User: The target is large ribosomal subunit protein uL23 from the Terrabacteria group.

Target sequence: MASAYDIVLKPIITENTMDLAQAKKYTFKVAKDATRTQVKNAVEQAFEVEVAKVNIVNVNGKAKRLGRTAGRTAAYKKAIVTLTENSKTIEFFESL

Starting antibody Fv, numbered sequentially along each chain: VH: QVQLVQSGAEVKKPGASVKVSCKASGYTFTHYWMHWVRQAPGQGLEWMGRINIHYGLIKYAPRLQDRVTMTRDTSTSTVYMELSSLRSEDTAVYYCARTENYKYDYWGQGTTVTVSS VL: DVVMTQSPLSLPVTLGQPASISCKSSQSLVNGRGKTLLNWFQQRPGQSPRRLIYENSKRASGVPDRFSGSGSGTDFTLKISRVEAEDVGVYYCMQTLKSLDTFGQGTRLEIK

Predicted starting complex, target first:
């Protein structure tokens, strides 16, 4: 099965995303070309949960000085996945 | 052909620990959740917890969470359940079971753990 | 926790006659997609459980059509239209809607 794990790459865990998790909103780094529907299906498949909606955020790279040269941090896509009221939770935030 | 093969029977004294293994074959190990379910003699089934193999995410039954540890080794396609501070009421057959999309589809053969003084 | 309550706990049945097992949940098992996350398992003597029914009414592969599941919301029924000798065992309902999977107490089916 290709693969929910090709769409949903890893959780993004910060103090802010932990607060969101209390409201069944979970934040993931996702494939750059992922659509909201692909993310929904991948999260439901990988975690056996029910998704109400997906909000996509495209995060641009920031300019940074890398030693004596200029560079940028990598751009990435993140998704904020809201579960339905009756859904199971995603256990990342319980294990932390 | 999906198979879940568990380690052999164990006899333990109260206060000891037991670690039961469940070796999976015939499918992509990392794509499925694994659950542990136990059954005391003459009793019903009790859910102990589950592990997402890919991420290593774990949910334990609250009644057991202070004593149970689940791990996996993707290089050997094996899930482990360790239960510590054993009591006589932990005497049971311990099963691993795979799920896909909320559906338990394959069960191990069971591992009998007997806790007696 | 979702409590699953089965009745009867012991069910003696004459070969060839129907059998009916009730399972009630302490809360609705219907998810936001309209699927009912109620399962039935059979455990024959000395064997591991096996899946009979998933999503309330869907038979697992290899399960004879004499087994059927029905019900809605919180009330569910497993029916065996004509009991055969191989049907002896314990039957469990189980829910997977909430974070903690929970089983009913089991119903022991025996031949009179």
């Amino acid at each position: 099965m290709a693969s929910a794990y090709d769409i949903v790459l890893k959780p993004i865990i910060t103090e802010n995303t932990m607060d969101l998790a209390q409201a069944k909103k979970y934040t993931f780094k996702v494939a750059k070309d992922a659509t909201r529907t692909q993310v929904k299906n991948a999260v439901e498949q990988a975690f056996e949960v029910e998704v109400a909606k997906v909000n996509i955020v495209n995060v641009n790279g920031k300019a940074k000085r890398l030693g004596r040269t200029a560079g940028r941090t990598a751009a990435y896509k993140k998704a904020i996945v809201t579960l339905t009221e009756n859904s199971k939770t995603i256990e990342f935030f319980e294990s932390l | 052909q999906v198979q879940l093969v568990q380690s052999g029977a164990e006899v333990k004294k109260p206060g000891a620990s037991v670690k039961v293994s469940c070796k999976a074959s015939g499918y992509t190990f990392t794509h499925y959740w694994m659950h542990w379910v136990r059954q005391a003699p003459g009793q019903g089934l009790e859910w102990m917890g589950r592990i997402n193999i890919h991420y290593g995410l774990i949910k334990y039954a609250p009644r057991l969470q202070d004593r149970v540890t689940m791990t996996r080794d993707t290089s050997t396609s094996t899930v482990y359940m360790e239960l510590s501070s054993l009591r006589s009421e932990d005497t049971a057959v311990y099963y691993c079971a795979r799920t896909e999309n909320y559906k338990y589809d394959y069960w191990g053969q069971g591992t009998t753990v007997t806790v007696s003084s | 926790d979702v409590v699953m309550t089965q009745s009867p706990l012991s069910l003696p049945v004459t070969l060839g006659q129907p059998a009916s097992i009730s399972c009630k949940s302490s809360q609705s098992l219907v998810n936001g997609r309209g699927k009912t996350l109620l399962n039935w398992f059979q455990q024959r003597p000395g064997q591991s459980p096996r899946r009979l029914i998933y999503e309330n009414s869907k038979r697992a592969s290899g399960v004879p059509d004499r087994f059927s599941g029905s019900g809605s919301g919180t009330d569910f029924t497993l029916k065996i239209s004509r009991v055969e000798a191989e049907d002896v065992g314990v039957y469990y309902c189980m829910q997977t809607l909430k974070s903690l999977d929970t089983f009913g107490q089991g119903t022991r089916l025996e031949i009179k």

Reply: All structures and binding outcomes here are computed predictions, not laboratory measurements.

User: Does light-chain Ser99Asp strengthen binding to the target?

Reply: Yes, it strengthens predicted binding. The starting design cannot be placed reliably on the target, whereas this variant can. The new aspartate rests against target Lys88 and Thr89 and hydrogen-bonds to both the backbone and side chain of Thr89. A carboxylate is a good acceptor, and those bonds probably outweigh repulsion from nearby target Glu91. This variant becomes the reference, the design on which edits are made and judged.

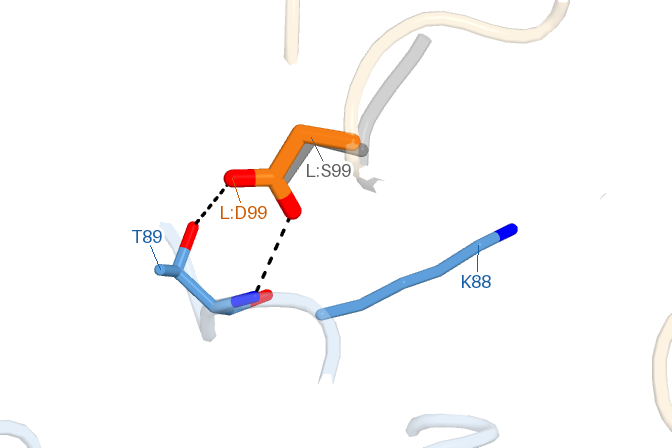
Light-chain Ser99Asp beside target Lys88 and Thr89, with the old side chain gray, the new one orange and target residues blue. Each close-up shows one of several predicted models, with close polar atoms joined by dashes; the text counts only contacts that most of the models share.

User: True or false: heavy-chain His54Tyr would boost affinity.

Reply: False; predicted affinity stays about level. Either ring at this CDR-H2 position lies against target Tyr5, so the swap adds no new partner. Elsewhere, the backbone of heavy-chain Asn101 loses a hydrogen bond to target Glu48. The reference is unchanged.

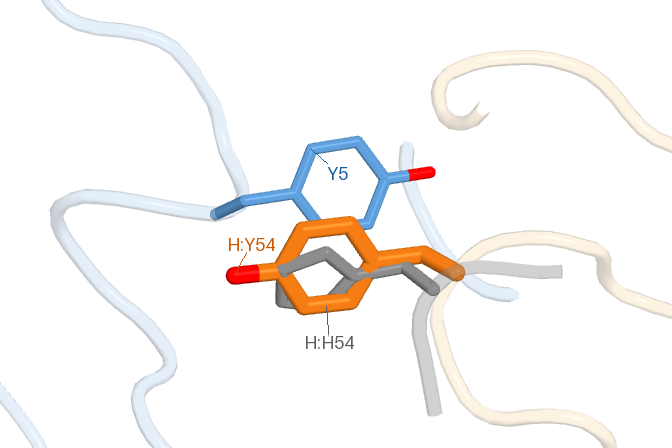
Heavy-chain His54Tyr with target Tyr5.

User: Is the light-chain Thr96Gly variant a stronger binder than the reference?

Reply: No, it is predicted to be weaker. This CDR-L3 threonine hydrogen-bonds through its backbone to target Lys88, and the variant has no dependable bound structure. Glycine keeps those backbone atoms, but its flexibility may loosen the loop that positions them. Threonine stays.

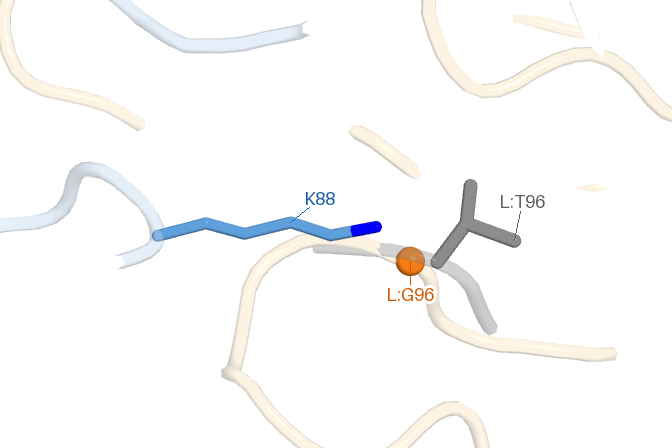
Light-chain Thr96Gly with target Lys88.

User: Quick question: does heavy-chain Tyr55Leu make the antibody bind better?

Reply: No, it is expected to bind worse. The CDR-H2 tyrosine nestles among target Tyr5, Lys10, Pro11 and Phe47 and hydrogen-bonds to the backbone of target Val8. With leucine, the antibody's placement becomes uncertain. Leucine is hydrophobic but lacks the broad, flat ring that probably suits this patch, so tyrosine is kept.

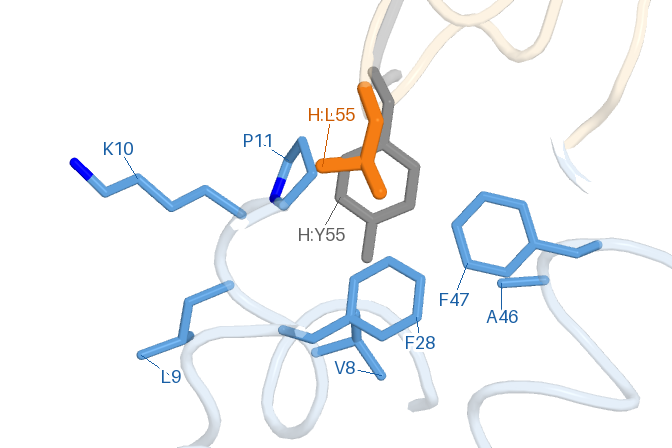
Heavy-chain Tyr55Leu among target residues including Val8, Lys10, Pro11 and Phe47.

User: In what direction, if any, would light-chain Arg33Asn move binding?

Reply: Downward, by prediction. The CDR-L1 arginine forms a salt bridge with target Glu44, although it also sits near the positive target Lys40. Shorter, neutral asparagine cannot make that bridge, and no reliable complex emerges. The attraction seems to be worth more than relief from the repulsion. Arginine remains.

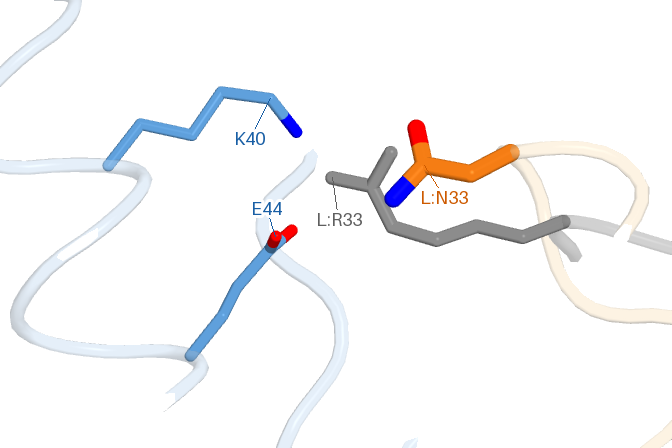
Light-chain Arg33Asn with target Lys40 and Glu44.

User: Describe the change in predicted affinity from light-chain Lys98Leu.

Reply: Predicted affinity falls sharply. The CDR-L3 lysine only grazes target Asn86 and Lys88, yet leucine leaves the binding arrangement unresolved. Such light contacts do not explain so large a loss, though a greasy side chain may be a poor match for this polar target loop. The edit is dropped.

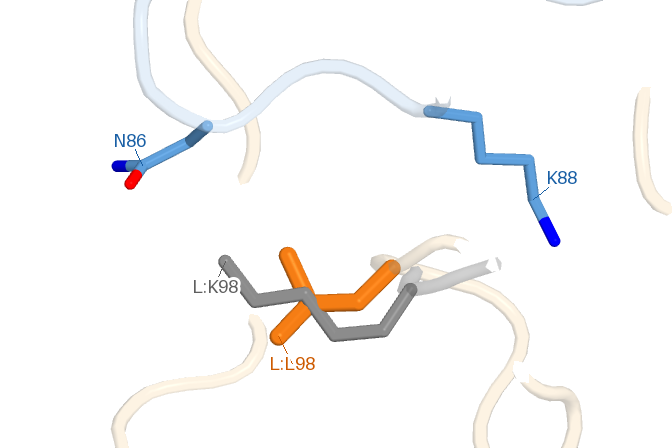
Light-chain Lys98Leu with target Asn86 and Lys88.

User: Does heavy-chain Leu57Lys strengthen binding?

Reply: No, modelled binding gets weaker. The CDR-H2 leucine presses against target Phe47, Glu91 and Phe92, while the lysine variant finds no convincing position. Lysine could in principle pair with the glutamate, but putting a charge against the phenylalanine rings probably costs more than that would return. Leucine stays.

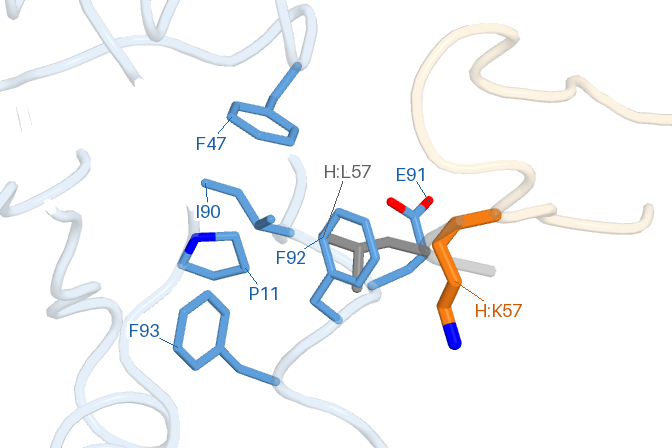
Heavy-chain Leu57Lys among target residues including Phe47, Glu91 and Phe92.

User: True or false: heavy-chain Gly56Ser would boost affinity.

Reply: False; computed affinity goes far down. This glycine just brushes target Phe93 and Ser95, and with serine the complex is no longer well defined. The contacts offer little explanation. Glycine may permit a backbone shape that positions its CDR-H2 neighbours, heavy-chain Tyr55 and Leu57. The reference keeps it.

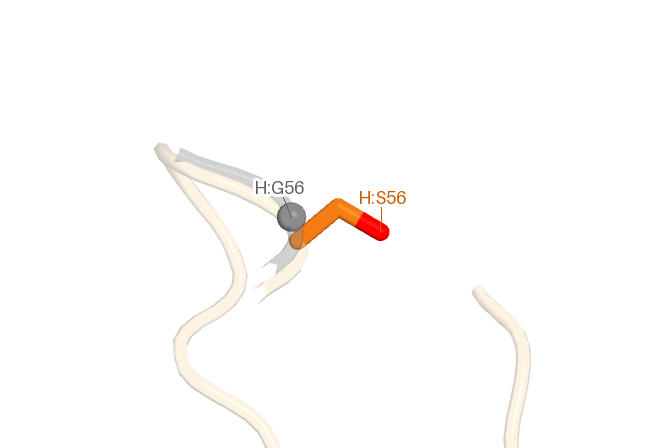
Heavy-chain Gly56Ser, with no target residue near enough to draw.

User: Is the light-chain Asp101Glu variant a stronger binder than the reference?

Reply: No, it is predicted to be much weaker. The CDR-L3 aspartate makes a salt bridge with target Lys88, and the glutamate variant cannot be positioned with confidence. The charge is the same and the side chain only one methylene longer, which suggests that reach and geometry matter here. Aspartate is retained.

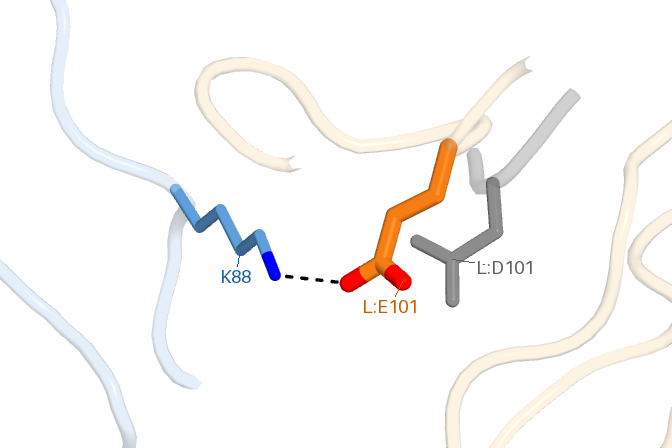
Light-chain Asp101Glu with target Lys88.

User: Briefly, does heavy-chain Tyr32His make the antibody bind better?

Reply: Yes, predicted binding goes up a great deal. The CDR-H1 tyrosine has no consistent target contact, and histidine only skims target Tyr5, so the gain is probably indirect, with the smaller ring letting the loops settle differently.

The backbone of heavy-chain His31 now hydrogen-bonds to target Tyr5, and heavy-chain Arg50 bonds to the backbone of target Thr89. Heavy-chain Trp33 shifts its hydrogen bond from the backbone of target Ala46 to that of Phe47, while heavy-chain Ile58 loses its packing against target Ser95. This variant becomes the reference.

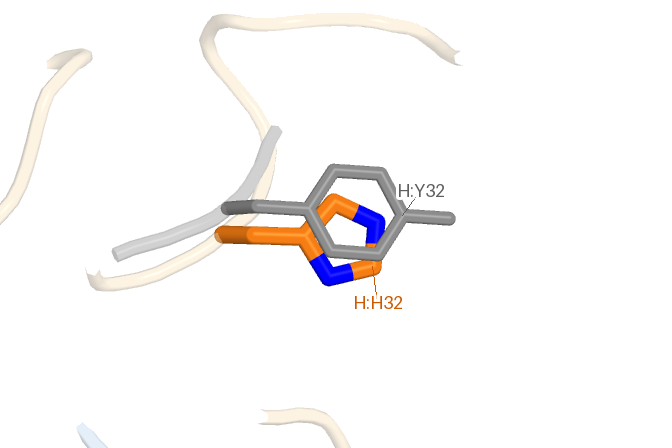
Heavy-chain Tyr32His, with no target residue close enough to be shown.

User: Which way, if any, would heavy-chain Tyr55Ile move binding?

Reply: Downward, in the prediction. In the current reference, the tyrosine contacts target Tyr5, Val8 and Phe47. Isoleucine keeps Phe47 and meets target Pro11 and Phe28, but gives up Tyr5 and Val8, including the hydrogen bond. Heavy-chain Asn52 gains contact with target Phe47, and light-chain Asp99 loses packing against target Thr89. As with leucine, an aliphatic side chain seems unable to replace the ring. Tyrosine stays.

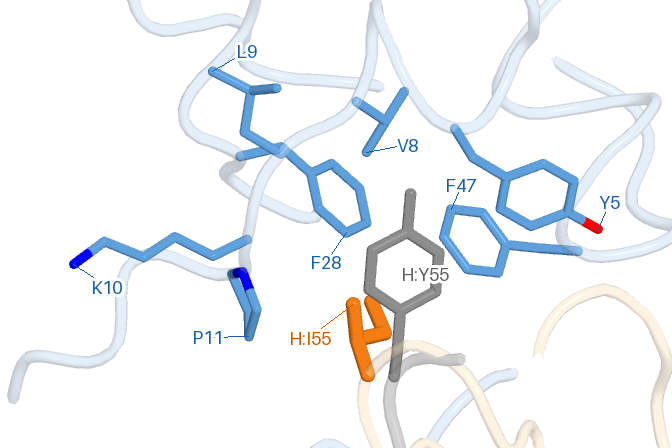
Heavy-chain Tyr55Ile among target residues including Tyr5, Val8, Pro11, Phe28 and Phe47.

User: Describe what heavy-chain His54Asp does to predicted affinity.

Reply: Predicted affinity drops steeply. Both histidine and aspartate touch target Tyr5, so the contacts alone do not account for it. Since tyrosine is tolerated here, a likely reading is that the target's ring prefers an aromatic neighbour to a small, strongly hydrated carboxylate. The edit is not kept.

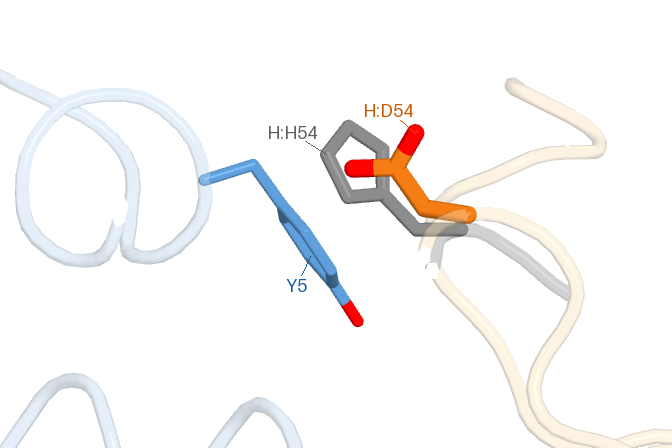
Heavy-chain His54Asp with target Tyr5.

User: Does light-chain Gly32Tyr strengthen binding?

Reply: No, computed binding gets far weaker. The CDR-L1 glycine hydrogen-bonds through its backbone to target Glu50. Tyrosine loses that bond, instead lying against target Glu44 and Glu50 and hydrogen-bonding to Glu44.

Across the interface, heavy-chain His31 and Arg50 lose their bonds to target Tyr5 and Thr89, heavy-chain Trp33 switches back from target Phe47 to Ala46, and heavy-chain Tyr55 picks up target Lys10 and Pro11. The added bulk may shift the whole antibody, undoing the bonds that came with heavy-chain Tyr32His. Glycine remains.

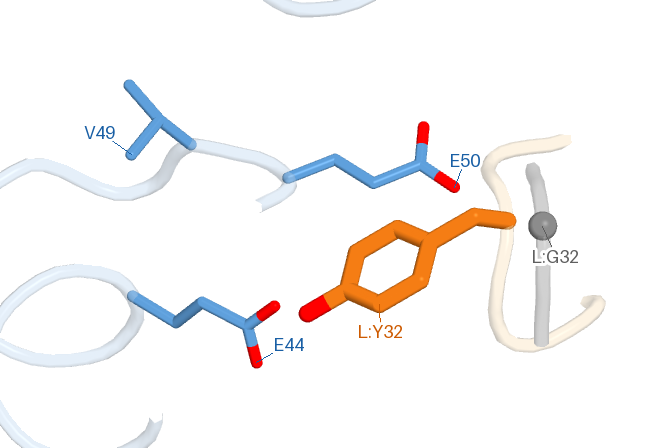
Light-chain Gly32Tyr with target Glu44, Val49 and Glu50.

User: True or false: heavy-chain Tyr55Phe would raise affinity.

Reply: False; modelled affinity stays roughly level. Phenylalanine loses the hydrogen bond to target Val8, but still contacts target Tyr5, Val8 and Phe47 and adds Leu9, Lys10 and Pro11. Target Tyr5 now bonds to heavy-chain Asn52 instead of heavy-chain His31, and heavy-chain Trp33 moves its bond from target Phe47 to Ala46. Set beside leucine and isoleucine, this suggests the ring matters more than the hydroxyl. The reference keeps tyrosine.

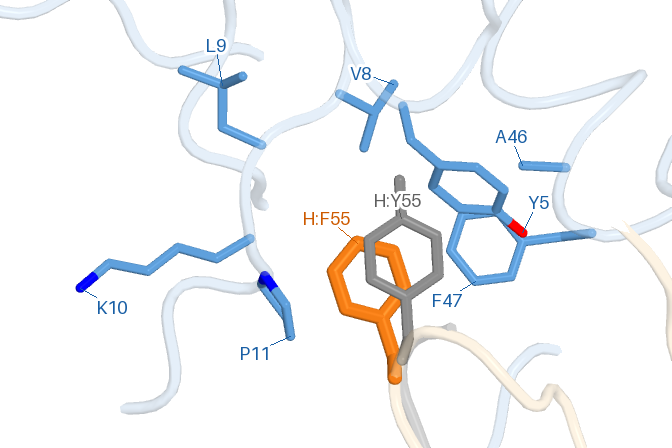
Heavy-chain Tyr55Phe among target residues including Tyr5, Val8, Leu9, Lys10, Pro11 and Phe47.

User: Made on the current reference, is the heavy-chain His54Tyr variant a stronger binder?

Reply: Yes, it is predicted to be stronger. Either ring again lies against target Tyr5, but the surroundings change. Heavy-chain Asn52 gains contact with target Phe47, heavy-chain Tyr55 reaches target Lys10, and heavy-chain Gly56 forms a backbone-to-backbone hydrogen bond with target Ser95. Light-chain Asp99 loses packing against target Thr89.

The only sequence difference from the earlier, neutral attempt is heavy-chain Tyr32His, which may seat the loops so that the larger ring becomes useful. This variant is the new reference.

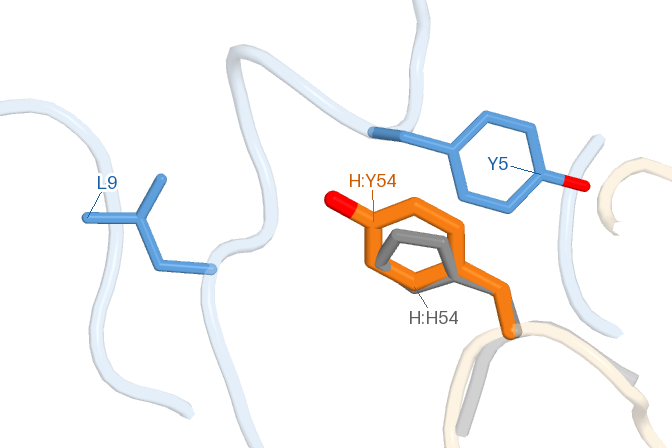
Heavy-chain His54Tyr with target Tyr5 and Leu9.

User: Quick question: does heavy-chain Trp33Ile improve binding?

Reply: Yes, predicted binding goes up. The CDR-H1 tryptophan sits against target Phe47 and Glu48 and hydrogen-bonds to the Phe47 backbone. Isoleucine keeps both contacts without the bond. Heavy-chain Gly56 also loses its bond to target Ser95, and heavy-chain Ile58 loses both its backbone bond to target Phe93 and its packing against Ser95. These losses do not explain the gain, though a compact hydrophobic side chain may fit with less strain. This variant becomes the reference.

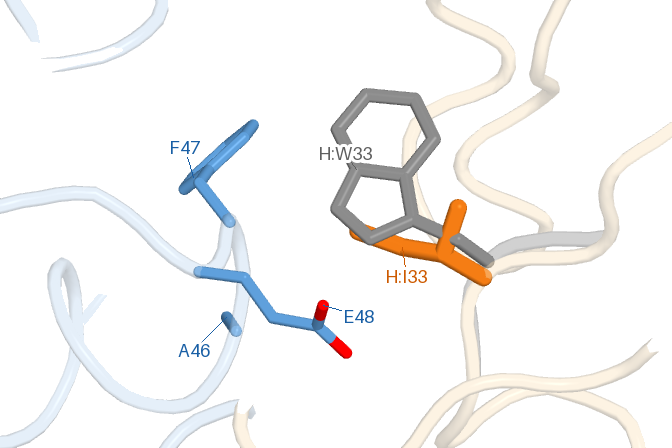
Heavy-chain Trp33Ile with target Ala46, Phe47 and Glu48.

User: In what direction, if any, would heavy-chain Tyr55Asp move binding?

Reply: Far downward, by prediction. The tyrosine lies against target Tyr5, Val8, Lys10 and Phe47 and bonds to the Val8 backbone, whereas aspartate yields no trustworthy complex. Removing the ring and bringing a charge into a largely nonpolar patch probably outweighs any attraction to target Lys10. Tyrosine stays.

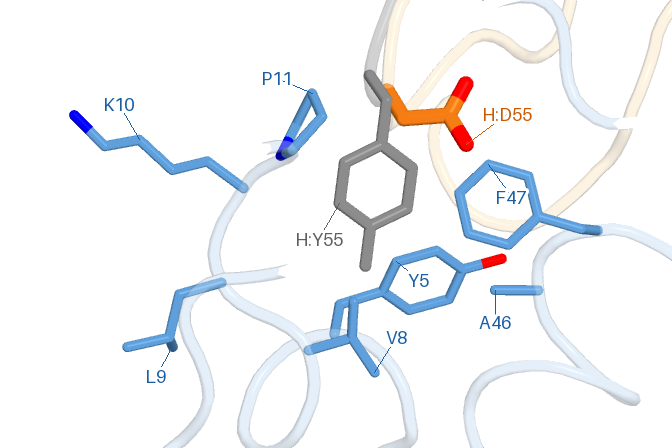
Heavy-chain Tyr55Asp laid onto the reference's pose, among target residues including Tyr5, Val8, Lys10 and Phe47.

User: Describe the change in predicted affinity from light-chain Leu97Gln.

Reply: Predicted affinity holds about steady. The CDR-L3 leucine makes only glancing contact with target Asn86 and Lys88, while glutamine hydrogen-bonds to the Asn86 backbone. That bond may merely replace one to water, for little net benefit. The reference keeps leucine.

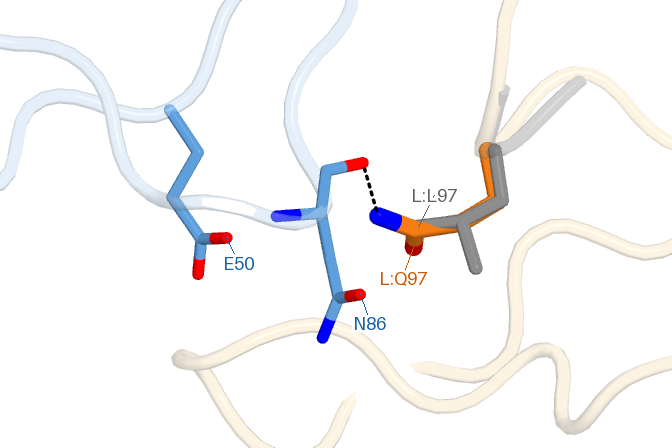
Light-chain Leu97Gln with target Glu50 and Asn86.

User: Which design ranks best overall?

Reply: The current reference, which carries light-chain Ser99Asp and heavy-chain Tyr32His + Trp33Ile + His54Tyr. It is predicted to bind far better than the start, and its interface is modelled with confidence.

Its sequence: VH: QVQLVQSGAEVKKPGASVKVSCKASGYTFTHHIMHWVRQAPGQGLEWMGRINIYYGLIKYAPRLQDRVTMTRDTSTSTVYMELSSLRSEDTAVYYCARTENYKYDYWGQGTTVTVSS VL: DVVMTQSPLSLPVTLGQPASISCKSSQSLVNGRGKTLLNWFQQRPGQSPRRLIYENSKRASGVPDRFSGSGSGTDFTLKISRVEAEDVGVYYCMQTLKDLDTFGQGTRLEIK

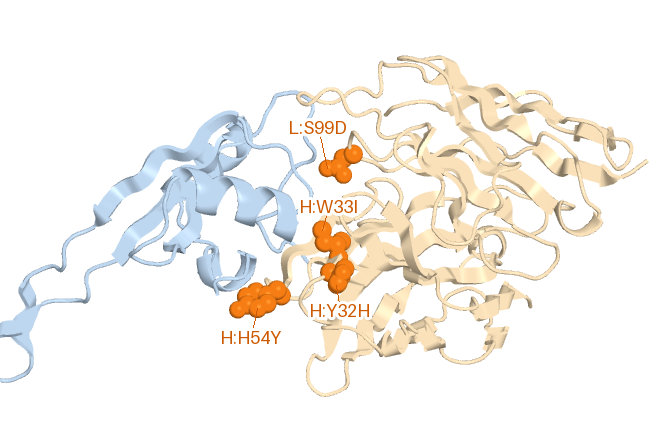
The whole final complex, with the target pale blue, the antibody pale orange and side chains that differ from the start as orange spheres.

User: What does this target want from a binder?

Reply: The predictions favor aromatic and hydrophobic heavy-chain residues over target Tyr5, Val8, Phe47 and Phe92: tyrosine at 54, tyrosine or phenylalanine at 55, leucine at 57, and isoleucine over tryptophan at 33. Histidine at heavy-chain 32 appears to help indirectly. Heavy-chain Thr99 and Tyr102 also hydrogen-bond to target Glu48, though no variant tests them.

On the light chain, they favor well-placed polar groups: Asp99 for target Thr89, Asp101 for target Lys88 and Arg33 for target Glu44. Light-chain Thr96 and Lys98, which in the final model bond to target Lys88 and Asn86 respectively, are also worth keeping.

They disfavor aspartate at heavy-chain 54 or 55, aliphatic replacements at 55, lysine at 57, a longer acid at light-chain 101, and enlarging heavy-chain Gly56 or light-chain Gly32. An added hydrogen bond does not by itself promise better predicted binding, and an edit that is neutral in one design can help in another.